Side Chains at the Interface of a Nanobody and a LiaF-like Domain

The target was the LiaF-like C-terminal domain of a cell wall-active antibiotics response protein from Mucilaginibacter. All structures and outcomes here are model predictions, and experiments might show otherwise.

Target sequence: MINTAIPFAANPTDSIDSNTVFGEVRKIIISKDFKGGKINNVFGKTELDFTNADIHGLAVLDISETFGETIIIVPEDWRVETDQTLIMATYEDNRQAGAQNINHNKVLIITGCSIFASIKVVRRQY

Starting nanobody: DVQLVESGGGLVQPGGSLRLSCAASESISQNDHSAWYRQGPGEQRELVAVISGIHRDYYADSVKGRFTISRDNAKNMVYLLMSNLRPEDTAVYYCNRQNTGPWGQGTQVTVSS

Here is the predicted structure of the unmutated complex.
Amino acid sequence: MINTAIPFAANPTDSIDSNTVFGEVRKIIISKDFKGGKINNVFGKTELDFTNADIHGLAVLDISETFGETIIIVPEDWRVETDQTLIMATYEDNRQAGAQNINHNKVLIITGCSIFASIKVVRRQY
Amino acid sequence: DVQLVESGGGLVQPGGSLRLSCAASESISQNDHSAWYRQGPGEQRELVAVISGIHRDYYADSVKGRFTISRDNAKNMVYLLMSNLRPEDTAVYYCNRQNTGPWGQGTQVTVSS
């Protein structure tokens, strides 16, 4: 290992930079002040688990995806919006009907471009 | 990195209006997200409004219908028009682009009779 894991992992957890080419990647985000980041997914499956994370204001997640699938698991009170460019691609938010306990100081904006790909926003269930 | 300078704050009476300005040192892309935050005395910084050039604007519930965020890309400016101001709107107001870079000094808004 060319670097120490524990001190640097705590600070870099406020942002992510993930590149997936073939295969599956699961990242568990535990930042209590998540700032966003960039995801590149080509011929792969990426799962981002924000169940134990938090946002104080705005986080912007820039996802570039080609022939892939990205699943984003968020707490129920996050406001999630997208301005992704979709080319033969889908974006779904399957969390709930009727957003009653949305905290508008916890905003995640998903931007970027998806081509022949999918993005799904879900809530982790028991 | 983009430098952001807030201005336009001041002392106003309840029910009054102010327009805050945020000057950017670089061009603002229509896909860039710009936001206004505020921090009242003894409070955490809170998101007030968000704008991108191609998406609908977002507002905190406490300011919806009273505040309007806008931008002028030719002038590299982001604005916050505050109407029907209340004492609880008293705070230091900050702008930020995509929630990146350092925070500025902000501009103080004080709503008091």
């Amino acid at each position: 290992m060319i670097n120490t894991a524990i001190p640097f992992a705590a600070n870099p957890t406020d942002s992510i930079d993930s590149n997936t080419v073939f295969g599956e990647v699961r990242k568990i985000i535990i930042s209590k002040d998540f700032k966003g980041g960039k995801i590149n997914n080509v011929f792969g499956k990426t799962e981002l688990d924000f169940t134990n994370a938090d946002i104080h204001g705005l986080a912007v997640l820039d996802i570039s995806e080609t022939f892939g699938e990205t699943i984003i698991i968020v707490p129920e009170d996050w406001r999630v919006e997208t301005d992704q460019t979709l080319i033969m691609a889908t974006y779904e938010d399957n969390r709930q009907a009727g957003a009653q306990n949305i905290n508008h100081n916890k905003v995640l904006i998903i931007t970027g471009c998806s081509i022949f790909a999918s993005i799904k926003v879900v809530r982790r269930q028991y | 990195d983009v430098q952001l300078v807030e201005s336009g704050g001041g002392l106003v009476q309840p029910g009054g209006s102010l327009r805050l300005s945020c000057a950017a040192s670089e061009s603002i892309s229509q896909n860039d997200h710009s936001a206004w935050y505020r921090q009242g005395p003894g409070e955490q910084r809170e998101l007030v409004a968000v704008i991108s050039g191609i998406h609908r604007d977002y507002y905190a519930d406490s300011v919806k219908g009273r505040f309007t965020i806008s931008r002028d890309n030719a002038k590299n400016m982001v604005y916050l028009l505050m109407s029907n101001l209340r004492p609880e709107d008293t705070a230091v107001y900050y702008c930020n682009r995509q929630n990146t870079g350092p925070w500025g000094q902000g501009t103080q808004v004080t709503v008091s009779s």

The starting design sat against the target's strands and neighboring loops. With the nanobody numbered sequentially, His33 in CDR1 lay on target Val60 and Ile109 and hydrogen-bonded to Asp83. In CDR2, Val50 met target Leu58, His55 met Asp83, and Tyr58 covered Arg79, Glu81 and Ile109. Framework Tyr37 and CDR3 Asn99 hydrogen-bonded to the backbone of target Leu58, while framework Leu47 rested on Gly57, Leu58 and Val107.

Each trial mutated the reference, meaning the best design so far. Mutations were carried forward only when the variant became the new reference.

Trial 1. Val50Met and Arg56Pro both changed CDR2. Val50 had touched target Leu58, and Arg56 had no lasting partner. The variant was predicted to bind more loosely than the reference. It could not be placed reliably on the target, leaving no contacts to interpret. A longer side chain at 50 or a proline-constrained backbone at 56 could have been responsible.

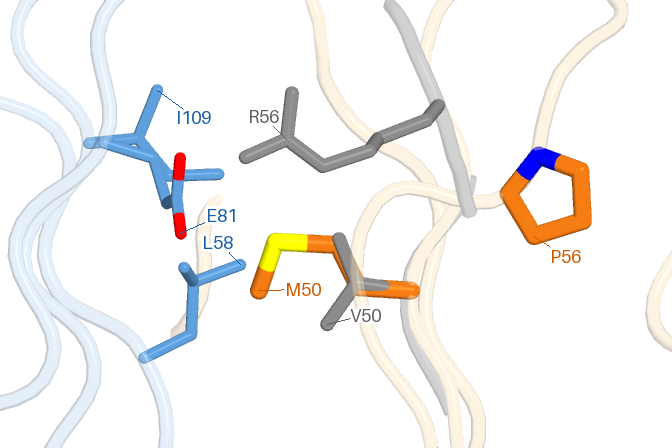
Val50Met and Arg56Pro are overlaid on the reference pose near target Leu58, Glu81 and Ile109, with old side chains gray, new ones orange and target residues blue. Dashes in these pictures mark polar contacts in a single prediction; only those that persist from model to model count as bonds in the text.

Trial 2. His33Phe replaced the histidine that met target Val60, Ile109 and Asp83, and Arg56Phe replaced the unengaged arginine. One would expect this variant to bind more tightly, and it became the reference. Phe33 gave up the hydrogen bond but touched target Val60, Asp83, Ile109 and Thr111. Phe56 lay across Glu81, Asp83 and Ile109, while the binder's His55 left Asp83. The two rings probably buried more nonpolar surface around Ile109, though their contributions could not be separated.

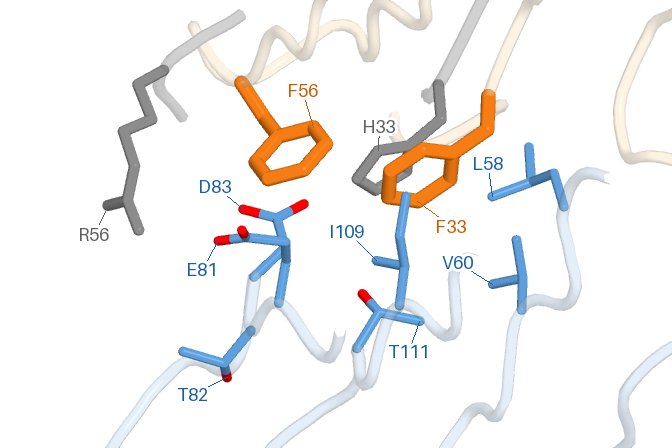
His33Phe and Arg56Phe are shown with target Val60, Glu81, Asp83, Ile109 and Thr111.

Trial 3. Tyr58Thr removed a ring that now rested on target Arg79 and Val107, and Gln98Glu added a charge at a CDR3 position with no steady contact. I would call the pair a loss for predicted binding. Thr58 hydrogen-bonded to target Arg79 but did not reach Val107, and Glu98 touched Val60. Losing the ring's broad surface may have hurt, as may placing a carboxylate against a nonpolar residue.

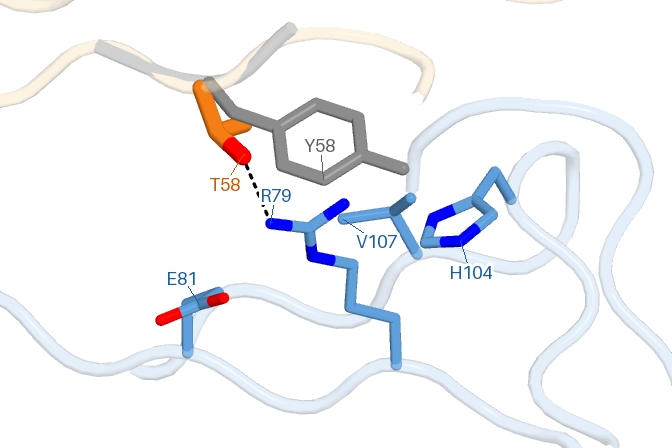
Tyr58Thr is shown with target Arg79, Glu81, His104 and Val107.

Trial 4. Ile54Ser in CDR2 and Thr100Asn in CDR3 altered two residues that had no persistent contact with the target. In a word, the prediction was better, and this variant became the reference. Ser54 hydrogen-bonded to target Asp83, while Asn100 remained without a partner. A small hydroxyl suits a neighboring carboxylate and may have helped, but neither mutation was tried alone.

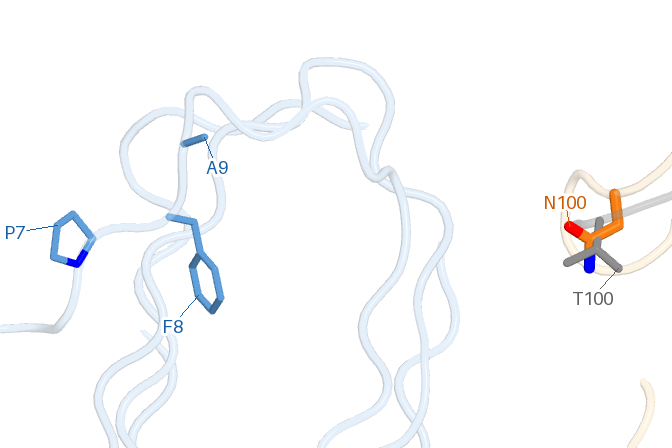
Thr100Asn is shown near target Pro7, Phe8 and Ala9.

Trial 5. Phe33Val shrank the side chain on target Val60, Ile109 and Thr111. Tyr58Arg replaced a ring that touched Arg79, Glu81 and Val107 and hydrogen-bonded to His104. The predicted result was looser binding. Val33 reached target Leu58 but lost Thr111, and Arg58 formed a salt bridge with Glu81 while lying near the like-charged Arg79. The binder's Ser52 and Gly53 gained hydrogen bonds to target Asp83, and its Arg45 lost one to Asn105. The new polar contacts apparently did not make up for two missing rings.

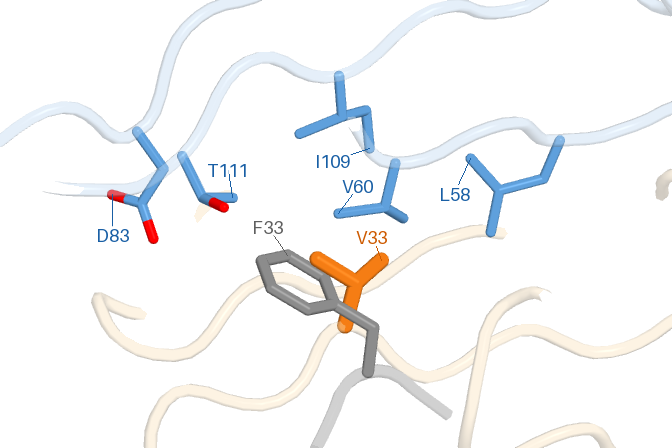
Phe33Val is shown with target Leu58, Val60, Ile109 and Thr111.

Trial 6. Phe33Gln put an amide in place of the ring on target Val60, Ile109 and Thr111. Asn99Asp charged a residue that only grazed target Lys35, His56 and Leu58. Much weaker binding would be expected of this variant. No dependable binding arrangement emerged. Glutamine plausibly suited the nonpolar patch poorly, and aspartate cannot donate side-chain hydrogen bonds as asparagine can.

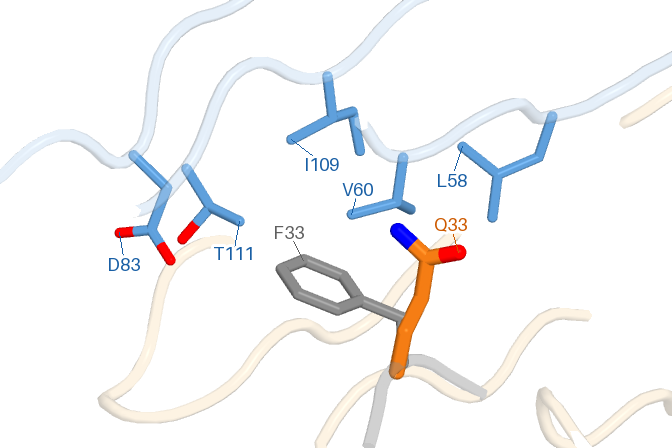
Phe33Gln is overlaid on the reference pose beside target Val60, Ile109 and Thr111.

Trial 7. Phe33Trp enlarged the ring on that same patch, and Val50Thr introduced a hydroxyl where valine touched target Leu58 and Ile109. I would count this as a setback for modelled binding. Trp33 met target Val60, Asp83 and Ile109 but not Thr111, and Thr50 kept only Leu58. Threonine is nearly valine's shape, so any cost at 50 probably came from polarity, though the bulkier ring may also have contributed.

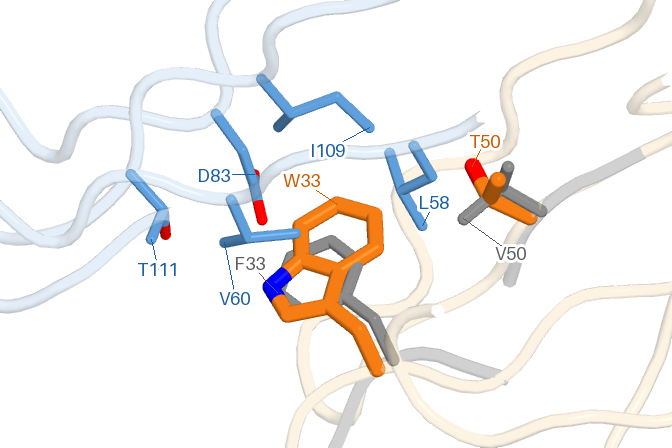
Phe33Trp and Val50Thr are shown with target Leu58, Val60, Asp83, Ile109 and Thr111.

Trial 8. Val50Ala trimmed the side chain against target Leu58 and Ile109, and Phe56Tyr added a hydroxyl to the ring over Glu81, Asp83 and Ile109. Put briefly, predicted binding was far worse. The variant's position on the target was too uncertain to read. Alanine may have left a gap, and the hydroxyl may have disturbed the ring's fit.

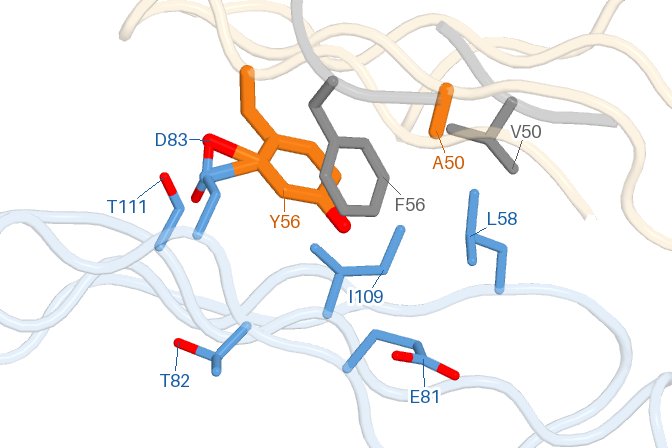
Phe56Tyr and Val50Ala are shown with target Leu58, Glu81, Asp83 and Ile109.

Trial 9. Ser34Leu changed a CDR1 residue with no regular target contact, and Gln98Leu changed one that just brushed target Leu58 and Val60. The variant was predicted to bind far more loosely. Leu34 found no partner and Leu98 reached target Ile109, but the nanobody shifted, and its Tyr37 lost the hydrogen bond to the backbone of target Leu58. The added nonpolar contact seemingly came at the expense of the wider fit.

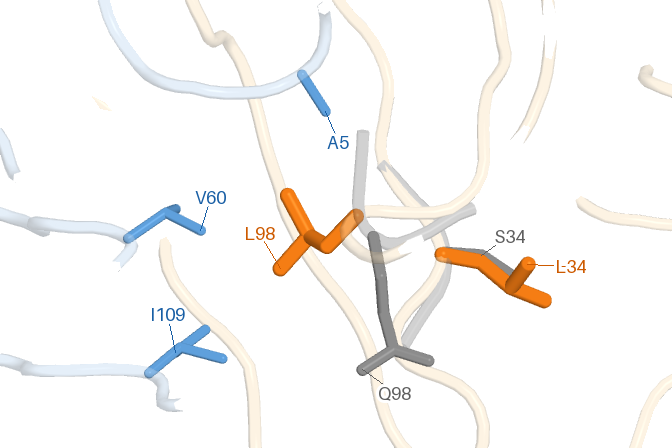
Gln98Leu and Ser34Leu are shown with the old binder overlaid on the new pose, near target Ala5, Val60 and Ile109.

Trial 10. Phe33Trp and Phe56Tyr enlarged both rings flanking target Ile109, the first also touching Val60 and Thr111 and the second Glu81 and Asp83. One would expect weaker binding than with the reference. Trp33 retained only target Val60, and Tyr56 only Asp83. Both had lost Ile109, suggesting that aromatic character was not enough without the matching shape.

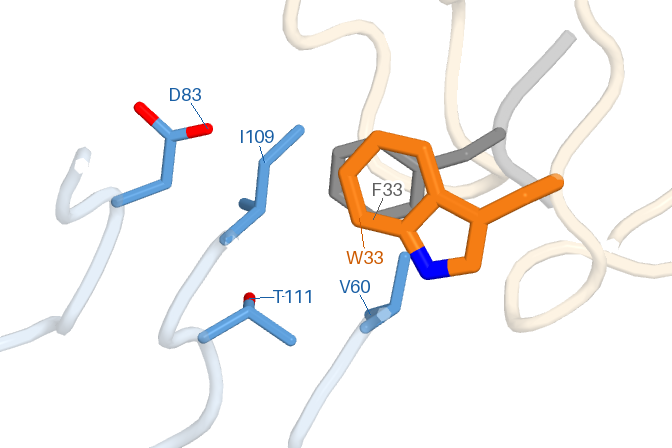
Phe33Trp is shown with target Val60, Asp83, Ile109 and Thr111.

Trial 11. Phe33Leu alone exchanged the ring on target Val60, Ile109 and Thr111 for a branched nonpolar side chain. I would mark it down as a loss in predicted affinity. Leu33 kept target Val60 and Ile109 but missed Thr111, while the binder's Gln98 gained Val60. This single mutation suggested that phenylalanine's reach and flat face mattered beyond hydrophobicity.

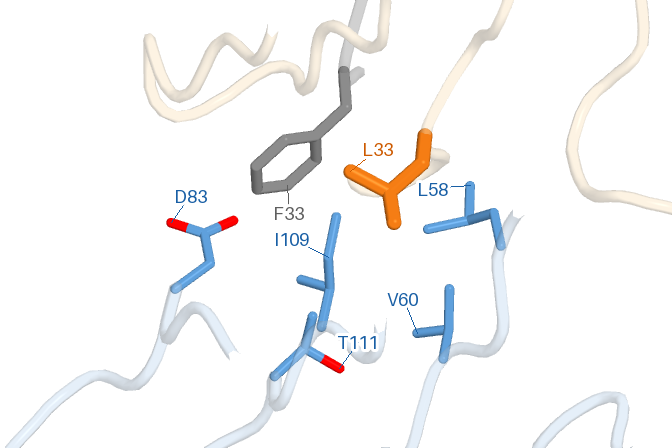
Phe33Leu is shown with target Val60, Ile109 and Thr111.

Trial 12. Phe33Tyr added a hydroxyl to the ring on target Val60, Ile109 and Thr111, and Phe56Val shortened the side chain spanning Glu81, Asp83 and Ile109. The computed verdict, in short, was much worse. No trustworthy placement was found. The hydroxyl may have lacked room, or valine may have been too short to cover the strands.

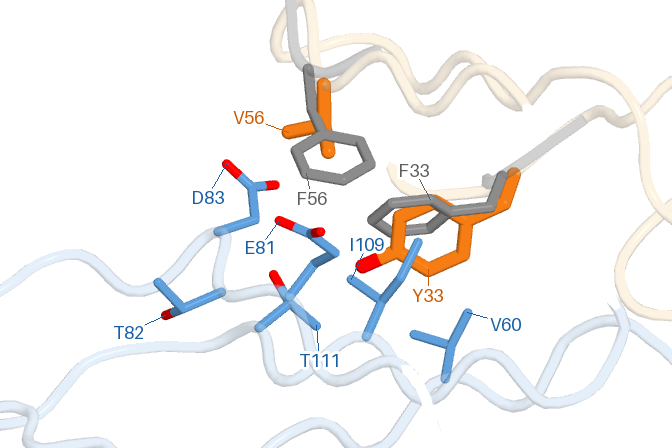
Phe33Tyr and Phe56Val are overlaid on the reference pose beside target Val60, Glu81, Asp83, Ile109 and Thr111.

Trial 13. Phe56Glu alone put an acid in place of the ring over target Glu81, Asp83 and Ile109. Binding was predicted to be far looser. Glu56 held no steady contact, and the binder's Phe33 lost target Thr111. Small gains elsewhere, including a hydrogen bond from the binder's Asn99 to target Asp33, did not compensate. The glutamate was probably repelled by the two target acids, and it also left Ile109 less covered.

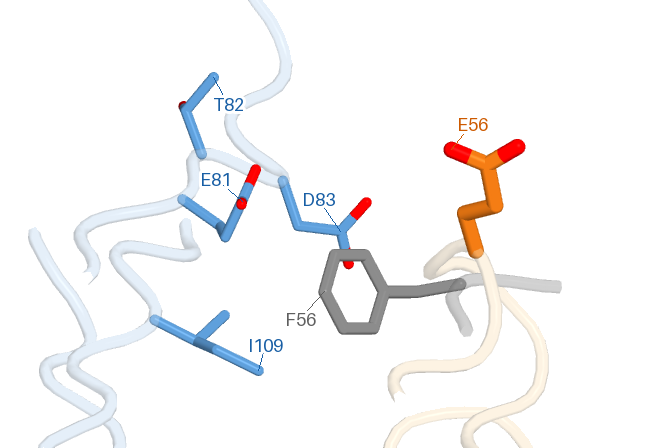
Phe56Glu is shown with target Glu81, Asp83 and Ile109.

Trial 14. Phe56Trp alone offered a larger ring to target Glu81, Asp83 and Ile109. This variant would be expected to bind more weakly. Trp56 touched the same three residues, so the contacts did not explain the difference. The extra bulk may simply have fitted less comfortably.

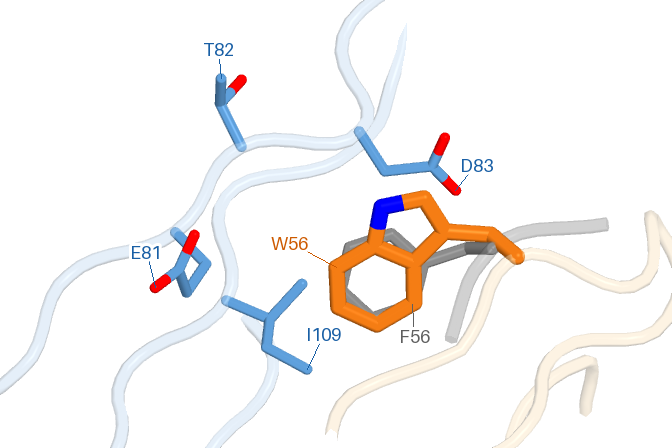
Phe56Trp is shown with target Glu81, Asp83 and Ile109.

Trial 15. Ser34Met alone lengthened a CDR1 side chain that had no lasting target contact. I would call it a win for predicted binding, and it became the reference. Met34 did not engage the target either, but the binder's Gln98 settled on target Val60, and its Asn99 gained hydrogen bonds to Lys35 and the backbone of His56. The bond from Ser54 to target Asp83 disappeared. This position usually faces a nanobody's core, so methionine may have helped position the loops from within. Whether leucine could do likewise stayed open, since it was never tried alone.

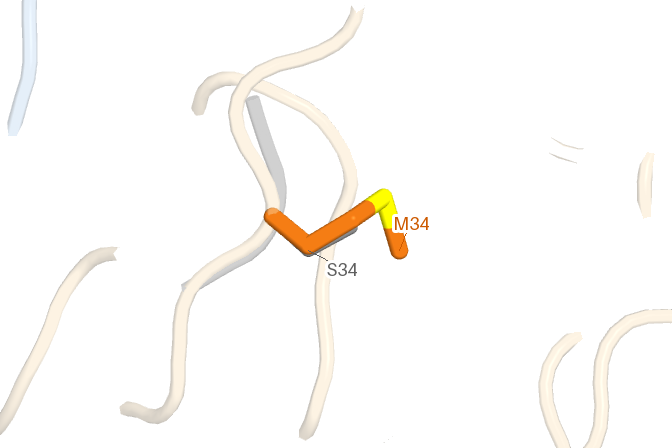
Ser34Met is shown with no target residue close enough to be drawn.

Trial 16. Gln98Leu replaced the glutamine on target Val60. Asn99Gly removed a side chain from the residue that hydrogen-bonded to target Lys35, His56 and Leu58. Summed up, the prediction was far worse. The nanobody adopted a different pose, with Leu98 on target Val60 and Ile109 and Gly99 only skimming Ala5. Losing asparagine's bonds probably loosened CDR3, although both variants carrying Leu98 had moved, so it may share the blame.

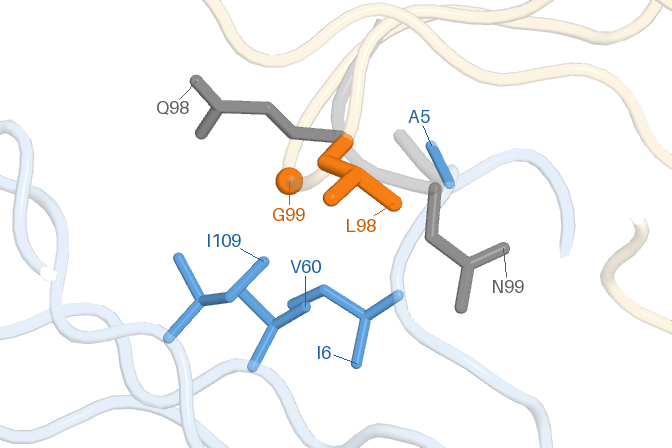
Asn99Gly and Gln98Leu are shown with the old binder overlaid on the new pose, near target Ala5, Ile6, Val60 and Ile109.

The best design came from trial 15 and carried His33Phe, Ser34Met, Ile54Ser, Arg56Phe and Thr100Asn. It was predicted to bind far better than the start, with moderate confidence in the modelled interface.

Final nanobody: DVQLVESGGGLVQPGGSLRLSCAASESISQNDFMAWYRQGPGEQRELVAVISGSHFDYYADSVKGRFTISRDNAKNMVYLLMSNLRPEDTAVYYCNRQNNGPWGQGTQVTVSS

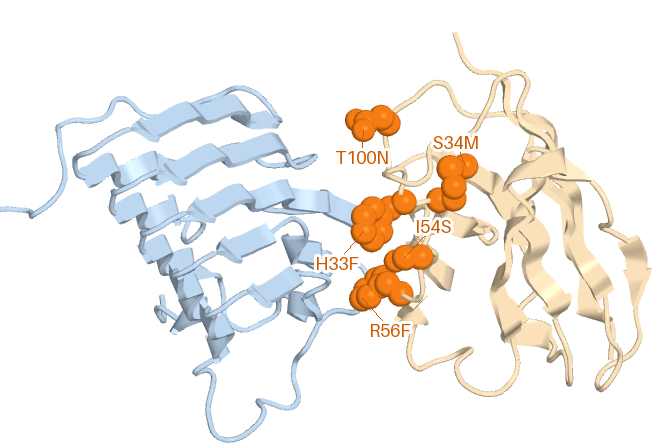
The final complex is shown with the target pale blue, the binder pale orange and the side chains that differ from the start as orange spheres.

The predictions favored phenylalanine at binder positions 33 and 56, on either side of target Ile109, one covering Val60 and Thr111 and the other Glu81 and Asp83. They favored methionine at 34, apparently as internal support. With evidence only from paired mutations, they also favored a compact valine at 50 against target Leu58, tyrosine at 58 across Arg79, Glu81 and Val107, and polar Gln98 and Asn99 near Val60 and the His56 to Leu58 backbone. The framework completed the interface, though it was never varied: Tyr37 bonded to target Leu58, Arg45 and Leu47 bonded to Asn105, and Asp61 formed a salt bridge with Arg79.

The clearest predicted penalties came from an acid at 56, a larger ring at 56 and leucine at 33. Variants with other replacements at 33, tyrosine at 56 or leucine at 98 also fared poorly. Overall, the models favored closely fitted nonpolar side chains over the target's strands, with hydrogen bonds preserved around their edge.